The target is a cyclic nucleotide-binding domain-containing protein from Chitinimonas.

Target sequence: MRISFQTAFPDLAAQLGPVNTQTFLDACKPVELAPGRMLFRDRMPVESLFLILTGELSITLVEGERNFVLGNAGPGQWLGEVSVLSGSMLGSATVTTLSACRALKLHYQDFDRLIRDNDHIANALLSNLIDLLAMRLRISAAAIGKQGDR

Starting binder sequence: QSFYINFLYAQAAIAALRLMAKYADSKKIDIKRSSVEKLIRELMELVDDDHPEDAEEIEKALEEFEKSR

Backbone model:
């Protein structure tokens, strides 16, 4: 599990360091997801973050009668971050596996505890999430503008 | 016509910045400036949109972060 995490999340693992990486991994549950599985649905409960170790997933948004493909997710990326960070706990998009996936599942209560209890873990996790969100803002704006040009 | 997902990502980004500011005074948080600057740049591109309430929240969160570090 530790080597798979270091491979998928090299910057986060480096920022955590060996001791804090183990503390982080102990709070997570490894999960395996079959191809074609719907991990999140719009407006369904989302109480956990998922850190993708291997595999590919698609992210789509349904608005009215249209489907917007926002992109793919893969190793080194988080899912569920919008719901957990915003506190809404409801899904904001549909996420479906495209292949067999391995991930780390982190319940929002354990995420909150890690952030509260350890400054180095808080710094590493929040920095990594901020980088993810900046990337996703850029990609989603481009995807929506492109598909909205009909 | 629809910027719904951008709005959701912006709300999550603001929440992340607020968490950082909340813990900065009671904890020493050393966050990469380049990561924060990149996120602020993406958020500022939303300030002139049809959602003036979001612009106010973004500006407030940025001010709180700048005060803490």
């Amino acid at each position: 599990m530790r080597i798979s995490f270091q491979t998928a999340f090299p910057d986060l693992a480096a920022q955590l360091g060996p001791v804090n990486t183990q503390t982080f991994l102990d709070a997570c549950k490894p999960v395996e997801l079959a191809p074609g599985r719907m991990l999140f649905r719009d407006r369904m409960p989302v109480e956990s973050l998922f850190l993708i170790l291997t595999g590919e997933l698609s992210i789509t948004l349904v608005e009215g009668e249209r489907n917007f493909v926002l992109g793919n997710a893969g190793p080194g990326q988080w899912l569920g971050e919008v719901s957990v960070l915003s506190g809404s706990m409801l899904g904001s998009a549909t996420v479906t596996t495209l292949s067999a996936c391995r991930a780390l599942k982190l319940h929002y209560q354990d995420f909150d505890r890690l952030i509260r209890d350890n400054d180095h873990i808080a710094n590493a996790l929040l920095s990594n999430l901020i980088d993810l969100l900046a990337m996703r803002l850029r990609i989603s704006a481009a995807a929506i503008g492109k598909q909205g040009d009909r | 016509q629809s910027f719904y997902i951008n709005f959701l990502y912006a709300q999550a980004a603001i929440a992340a910045l607020r968490l950082m500011a909340k813990y900065a005074d009671s904890k020493k948080i050393d966050i990469k400036r380049s990561s924060v600057e990149k996120l602020i740049r993406e958020l500022m591109e939303l300030v002139d949109d049809d959602h003036p309430e979001d612009a106010e929240e973004i500006e407030k969160a940025l001010e709180e972060f700048e005060k803490s570090r």

All structures and changes in binding described here are computed predictions, not measurements.

## Trial 1: Four scattered positions

With N6S, L17T, K27I and D30N, the binder is predicted to bind more loosely than the starting design, which remains the reference. Positions 6 and 17 lie in helix 1, 27 in a loop and 30 in helix 2. Neither design can be placed reliably on the target, so contacts offer no explanation.

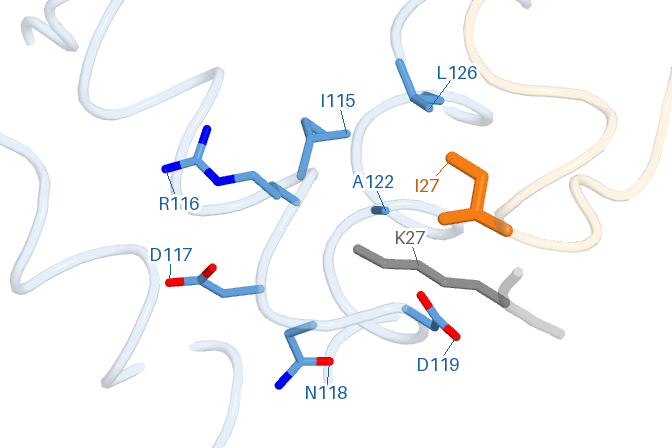
K27I near target I115, R116 and D119, with the old side chain gray, the new one orange and target residues blue. In every panel, a dashed line is a polar contact in that particular model; a bond that most other predictions lack is treated as absent in the text.

## Trial 2: The N-terminus and helix 2

The variant with Q1S, K28R and L46V is expected to bind more strongly and becomes the reference. A credible pose emerges: S1 hydrogen-bonds to target E63, and V46 in helix 2 rests against target L137. R28 makes no lasting contact. Without a reliable earlier pose, the gain cannot be traced to any one replacement.

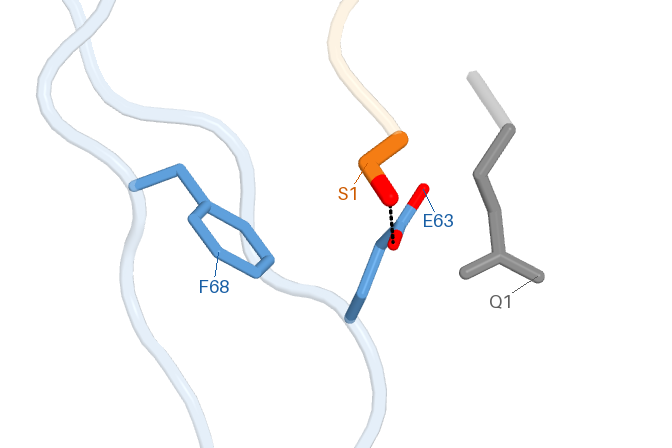
Q1S beside target E63 and F68, with the old binder laid onto the new pose.

## Trial 3: Positions 1 and 43

S1I and L43Q together seem to make little difference to predicted binding, and the reference stays. I1 trades the hydrogen bond to target E63 for nonpolar contact with target F68. In helix 2, Q43 keeps the leucine's contact with target L137 and adds A141. The binder shifts, and its gains and losses elsewhere may cancel.

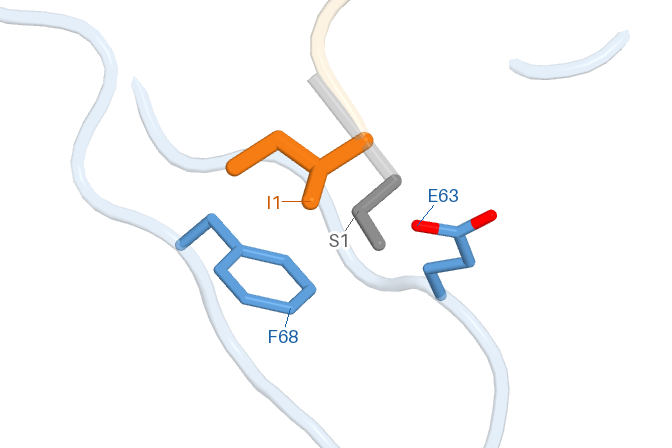
S1I with target E63 and F68.

## Trial 4: Two large side chains on helix 1

Bearing Y9N and L19T, the binder is modelled to bind less strongly, and the pair is dropped. In the reference, Y9 lies against target V82, R136 and L137, and L19 against target L126. The variant has no dependable pose. Both replacements are smaller and more polar, so they probably cover this largely hydrophobic surface less well.

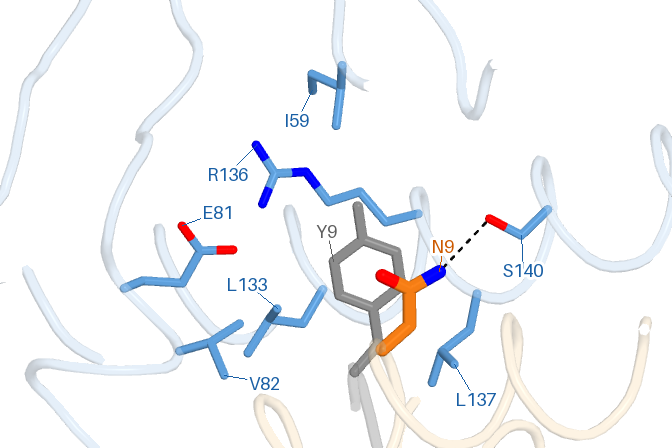
Y9N among target V82, L133, R136 and L137.

## Trial 5: Nonpolar contacts on helices 1 and 2

Carrying A12E, I29K and L39F, the binder is greatly impaired in predicted binding, and none is kept. In the reference, A12 sits against target V82, L85 and L133, I29 against N123, and L39 against I130, L133 and A134. The pose is no longer reliable. Burying glutamate among hydrophobic residues is a plausible cause, though the lysine's charge or the phenylalanine's bulk could also contribute.

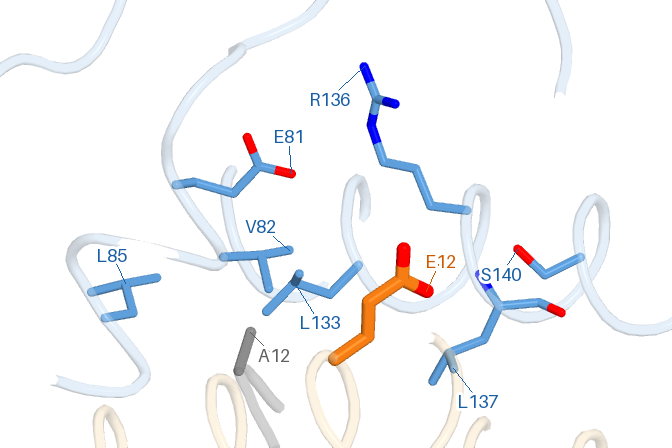
A12E facing target V82, L85 and L133.

## Trial 6: Polar side chains on helices 1 and 2

For the S2H, I5Q, S35R and E45N variant, computed binding is stronger, making it the new reference. H2 keeps the serine's contact with target I144 and adds A143, while Q5 keeps target L70 and adds S140. S35 only grazed target I130 and D131, whereas the longer, positive R35 forms a salt bridge with D131 and a hydrogen bond to target S127. N45, like E45, has no stable contact. The extra reach at 2, 5 and 35 may explain the gain, but none is tested alone.

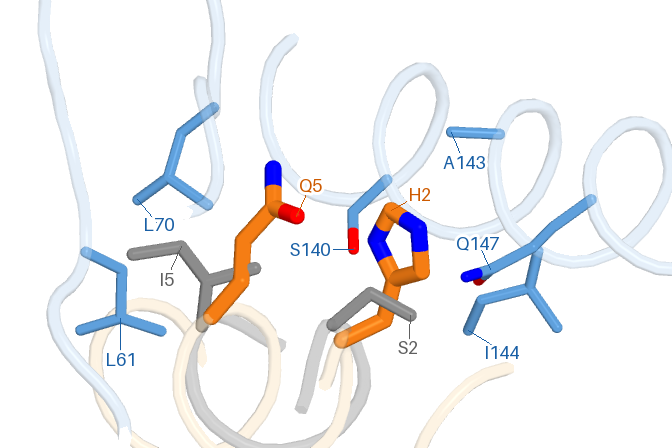
S2H and I5Q with target L70, S140, A143 and I144.

## Trial 7: Positions 19 and 42

With L19M and E42L, the model predicts looser binding, so the reference stands. M19 retains target L126 but exchanges F111 for I115. In helix 2, L42 retains target A134 and R138 but loses L137. It also removes a negative charge beside that arginine, which may be costly, although no salt bridge is seen there in this comparison.

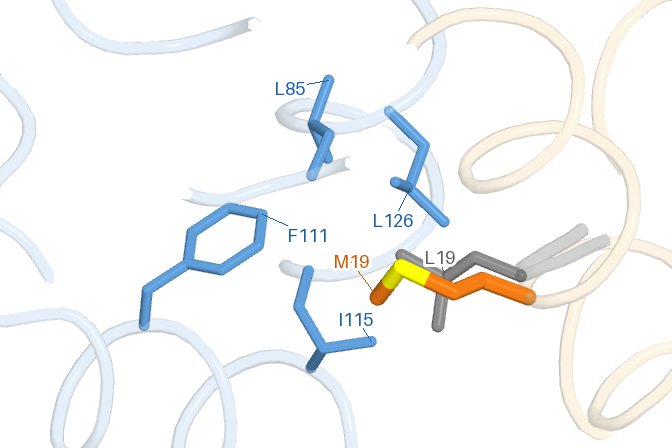
L19M among target F111, I115 and L126.

## Trial 8: The first turns of helix 1

The variant with Y4R and N6A is expected to bind much more strongly and takes over as the reference. R4 gives up the tyrosine's contacts with target L61 and E63, and A6 rests on target S140 instead of hydrogen-bonding to it. The pose moves, bringing the binder's A10, A12 and A13 against target L137, L85 and L133, respectively, while binder I31 loses its contacts with L126 and I130.

A likely reading is that the pair lets helix 1 settle its alanine-rich face onto the hydrophobic surface, which outweighs the lost contacts.

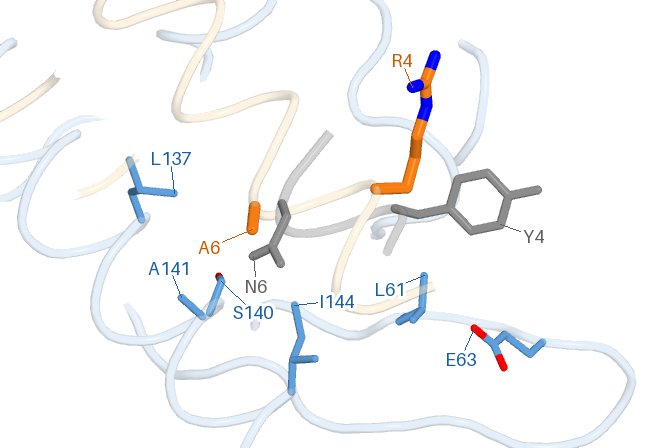
N6A and Y4R near target L61, E63 and S140.

## Trial 9: Positions 2, 5, 16 and 35

H2S, Q5R, A16L and R35Q appear to hurt predicted binding and are not retained. Locally, they look favorable. S2 preserves the histidine's contacts with target I144 and Q147, and R5 adds a hydrogen bond to the backbone of target L70. L16 adds target L129 and L133 to L85 and I130. Q35 hydrogen-bonds to target S127 and D131, where R35 now only brushes D131.

However, the binder shifts, and its A6, A10 and A12 lose their contacts with target S140, L137 and L85. The larger residue at 16 may be displacing helix 1.

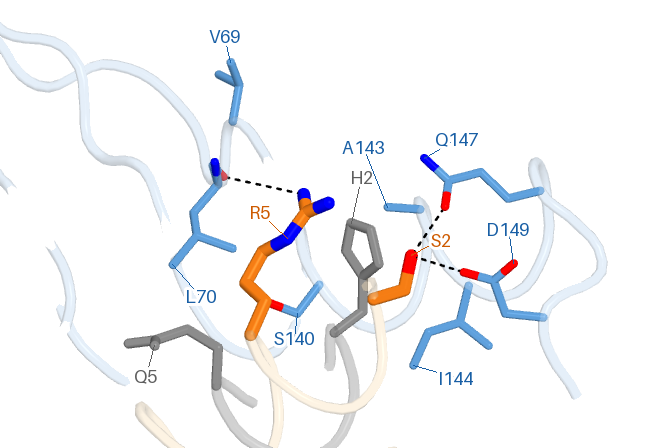
H2S and Q5R near target L70, I144 and Q147.

## Trial 10: Side-chain size along helix 1

Bearing F3A and A16L, the binder is predicted to bind less strongly, leaving the reference in place. A3 only skims target I144, which F3 contacted fully. L16 again reaches target L129 and L133, and again the pose moves, this time separating binder A6, A10 and A13 from their partners. The repetition suggests that leucine is too large here, although neither trial isolates it.

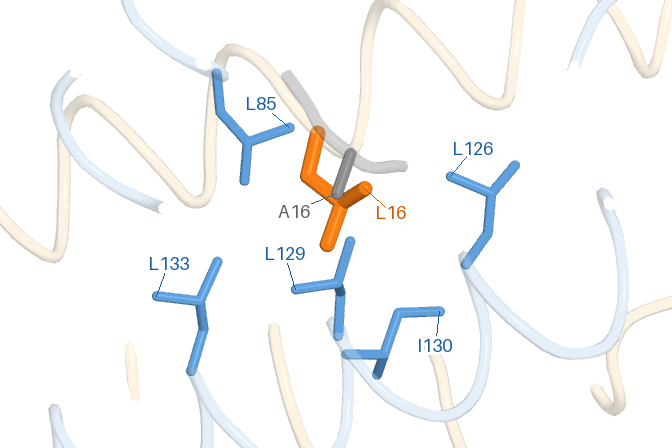
A16L among target L85, L129, I130 and L133.

## Trial 11: Positions 6, 35, 47 and 50

Carrying A6S, R35M, V47L and D50K, the binder is severely impaired in modelled binding, and the set is discarded. S6 restores a hydrogen bond to target S140. M35 lies on target S127 and has no charge to pair with D131. L47, like the valine, stays off the interface, and K50 in a loop loses a faint contact with target R150.

The pose changes, and binder A10 and A16 leave the hydrophobic surface. As with N6, hydrogen bonding to S140 accompanies a poorer prediction than alanine gives, perhaps because it favors a different helix placement.

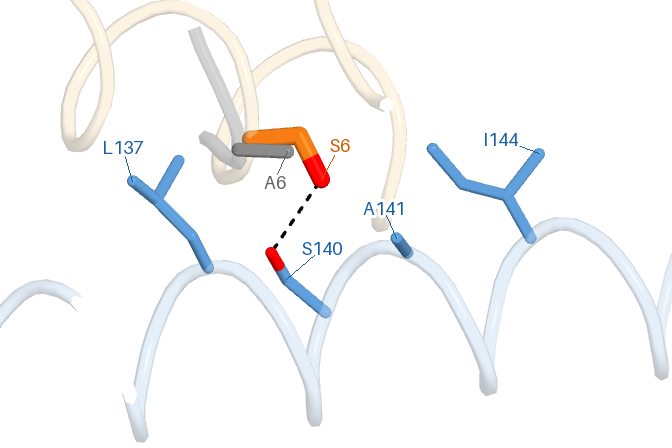
A6S beside target L137, S140 and A141.

## Trial 12: One position in each helix

For the F3A, D30T and S68L variant, computed binding is far weaker, and the reference holds. A3's contact with target I144 is again marginal. T30 grazes target N123, where D30 had no steady partner, and position 68 in helix 3 makes no lasting contact either way. The binder shifts, and its A6, A10 and A16 lose target S140, L137 and L85. The small local changes do not explain so large an effect.

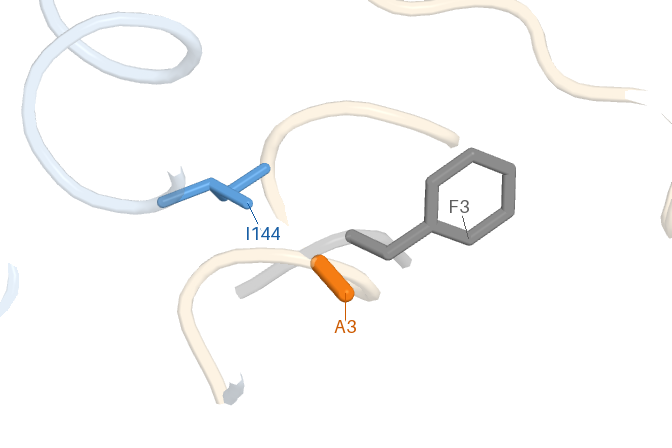
F3A next to target I144.

## Trial 13: The later turns of helix 1

With L17F and Y23Q, predicted binding is much looser, and neither is adopted. F17 hardly reaches target I130, against which L17 packed. Q23 leaves the tyrosine's site on target I115 and R116 for D119 and N123. Binder A6, A10 and A24 also lose contacts. A poorly fitting ring at 17, the missing ring at 23, or both may unsettle the helix.

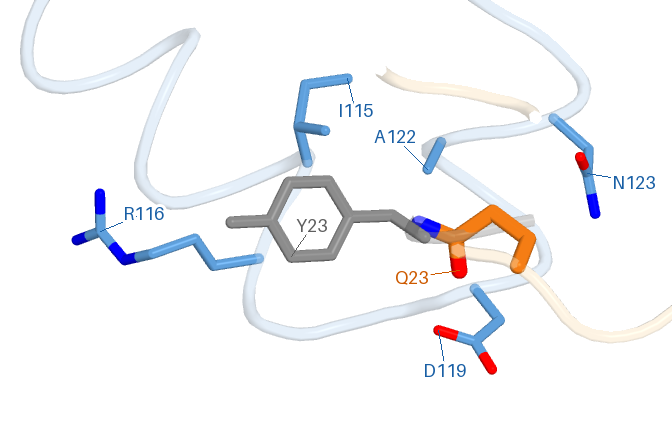
Y23Q near target I115, R116, D119 and N123.

## Trial 14: Positions 15, 23, 24 and 43

The variant with A15T, Y23R, A24L and L43V is expected to bind far more weakly and is set aside. T15 still touches target L85, and V43 adds target L137 to A141. R23 contacts target I115 and D119 and hydrogen-bonds to the I115 backbone, but loses R116. In the following loop, L24 keeps target N123 and loses A122. The tyrosine ring may suit the nonpolar parts of I115 and R116 better than a charged chain does, though the other replacements could share the cost.

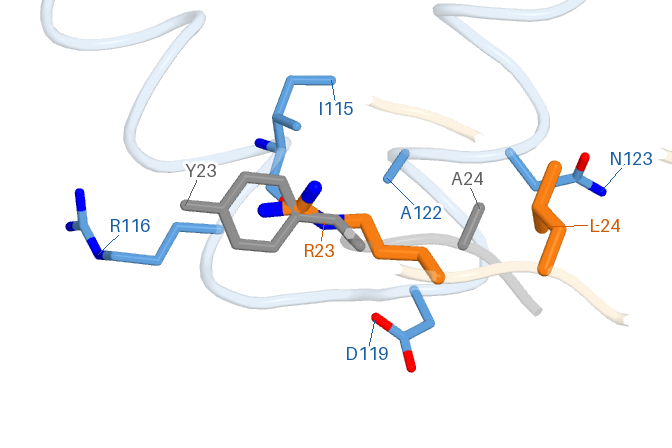
Y23R and A24L with target I115, R116, D119, A122 and N123.

## Trial 15: Positions 3 and 8

F3A and L8Q appear to help predicted binding, and this variant becomes the reference. Here A3 maintains contact with target I144, and binder H2 gains target A143. L8 only brushed target V82, and Q8 adds a light touch on target S92. A polar residue may suit this edge position, but the contacts say little about the gain. F3A also occurs in two poorer variants, so it is evidently tolerable in some combinations without being a proven benefit.

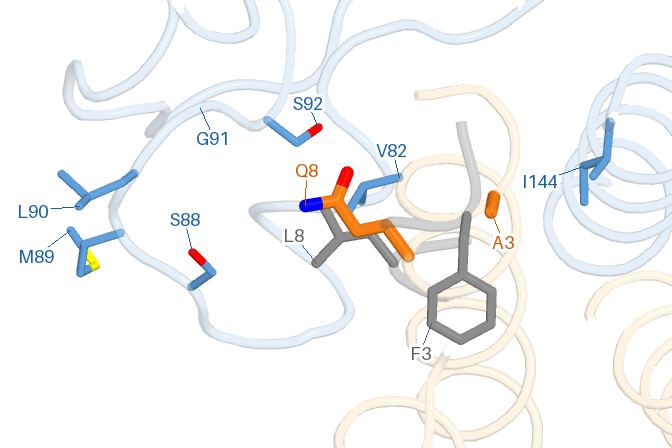
L8Q and F3A with target V82, S92 and I144.

## Trial 16: The end of helix 1 and its loop

Bearing Y23L and A24M, the binder is modelled to bind less strongly, and the reference is unchanged. L23 only grazes target I115, A122 and L126, in place of the tyrosine's packing on I115 and R116. M24 loses the alanine's contacts with target A122 and N123. The pose shifts, and binder A3, A6 and Y9 lose contacts further along the helix. Hydrophobicity alone seems insufficient here, and shape probably matters too.

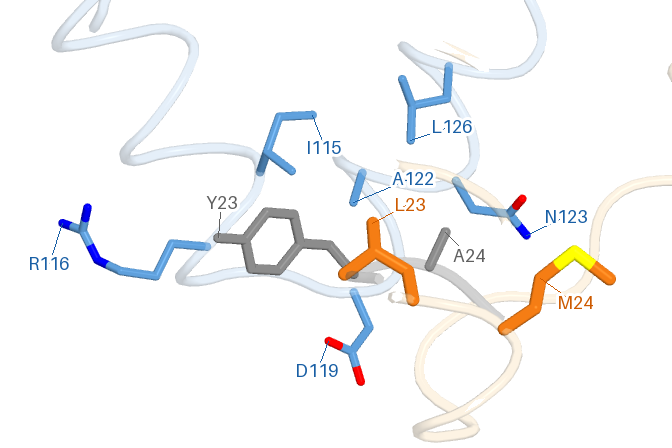
Y23L and A24M near target I115, R116, A122 and N123.

## What the target favors

The best design comes from trial 15 and is predicted to bind far better than the start, with a confidently modelled interface. It carries Q1S, S2H, F3A, Y4R, I5Q, N6A, L8Q, K28R, S35R, E45N and L46V.

Final binder sequence: SHARQAFQYAQAAIAALRLMAKYADSKRIDIKRSRVEKLIRELMNVVDDDHPEDAEEIEKALEEFEKSR

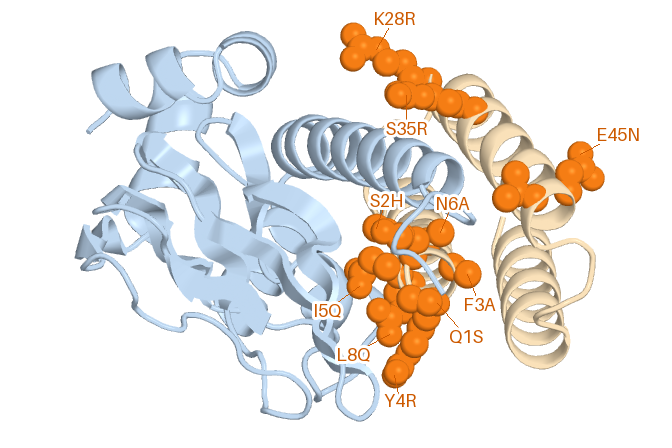
The final complex, with the target pale blue, the binder pale orange and side chains that differ from the start as orange spheres.

The predictions favor a helix lying close against target V82, L85, L126, I130, L133, L137 and S140. Its contact face has alanines at 6, 10, 12, 13, 15 and 16, alongside the larger Y9, L17, L19 and M20. At one end, binder H2, A3 and Q5 cover target L70, A143 and I144. At the other, Y23 lies on target I115 and R116, and the small A24 meets A122 and N123. Helix 2 supplies positive K32 and R35 for target D131, and aliphatic L39 and V46 for target L137 and I144, respectively.

Since replacements always come in groups, individual preferences are inferences. The predictions argue against charge at binder position 12, bulk at 16 or 24, hydrogen-bonding side chains at 6, smaller polar residues at 9 and 19, and giving up Y23. Above all, they disfavor extra local contacts that come at the cost of helix 1's close fit.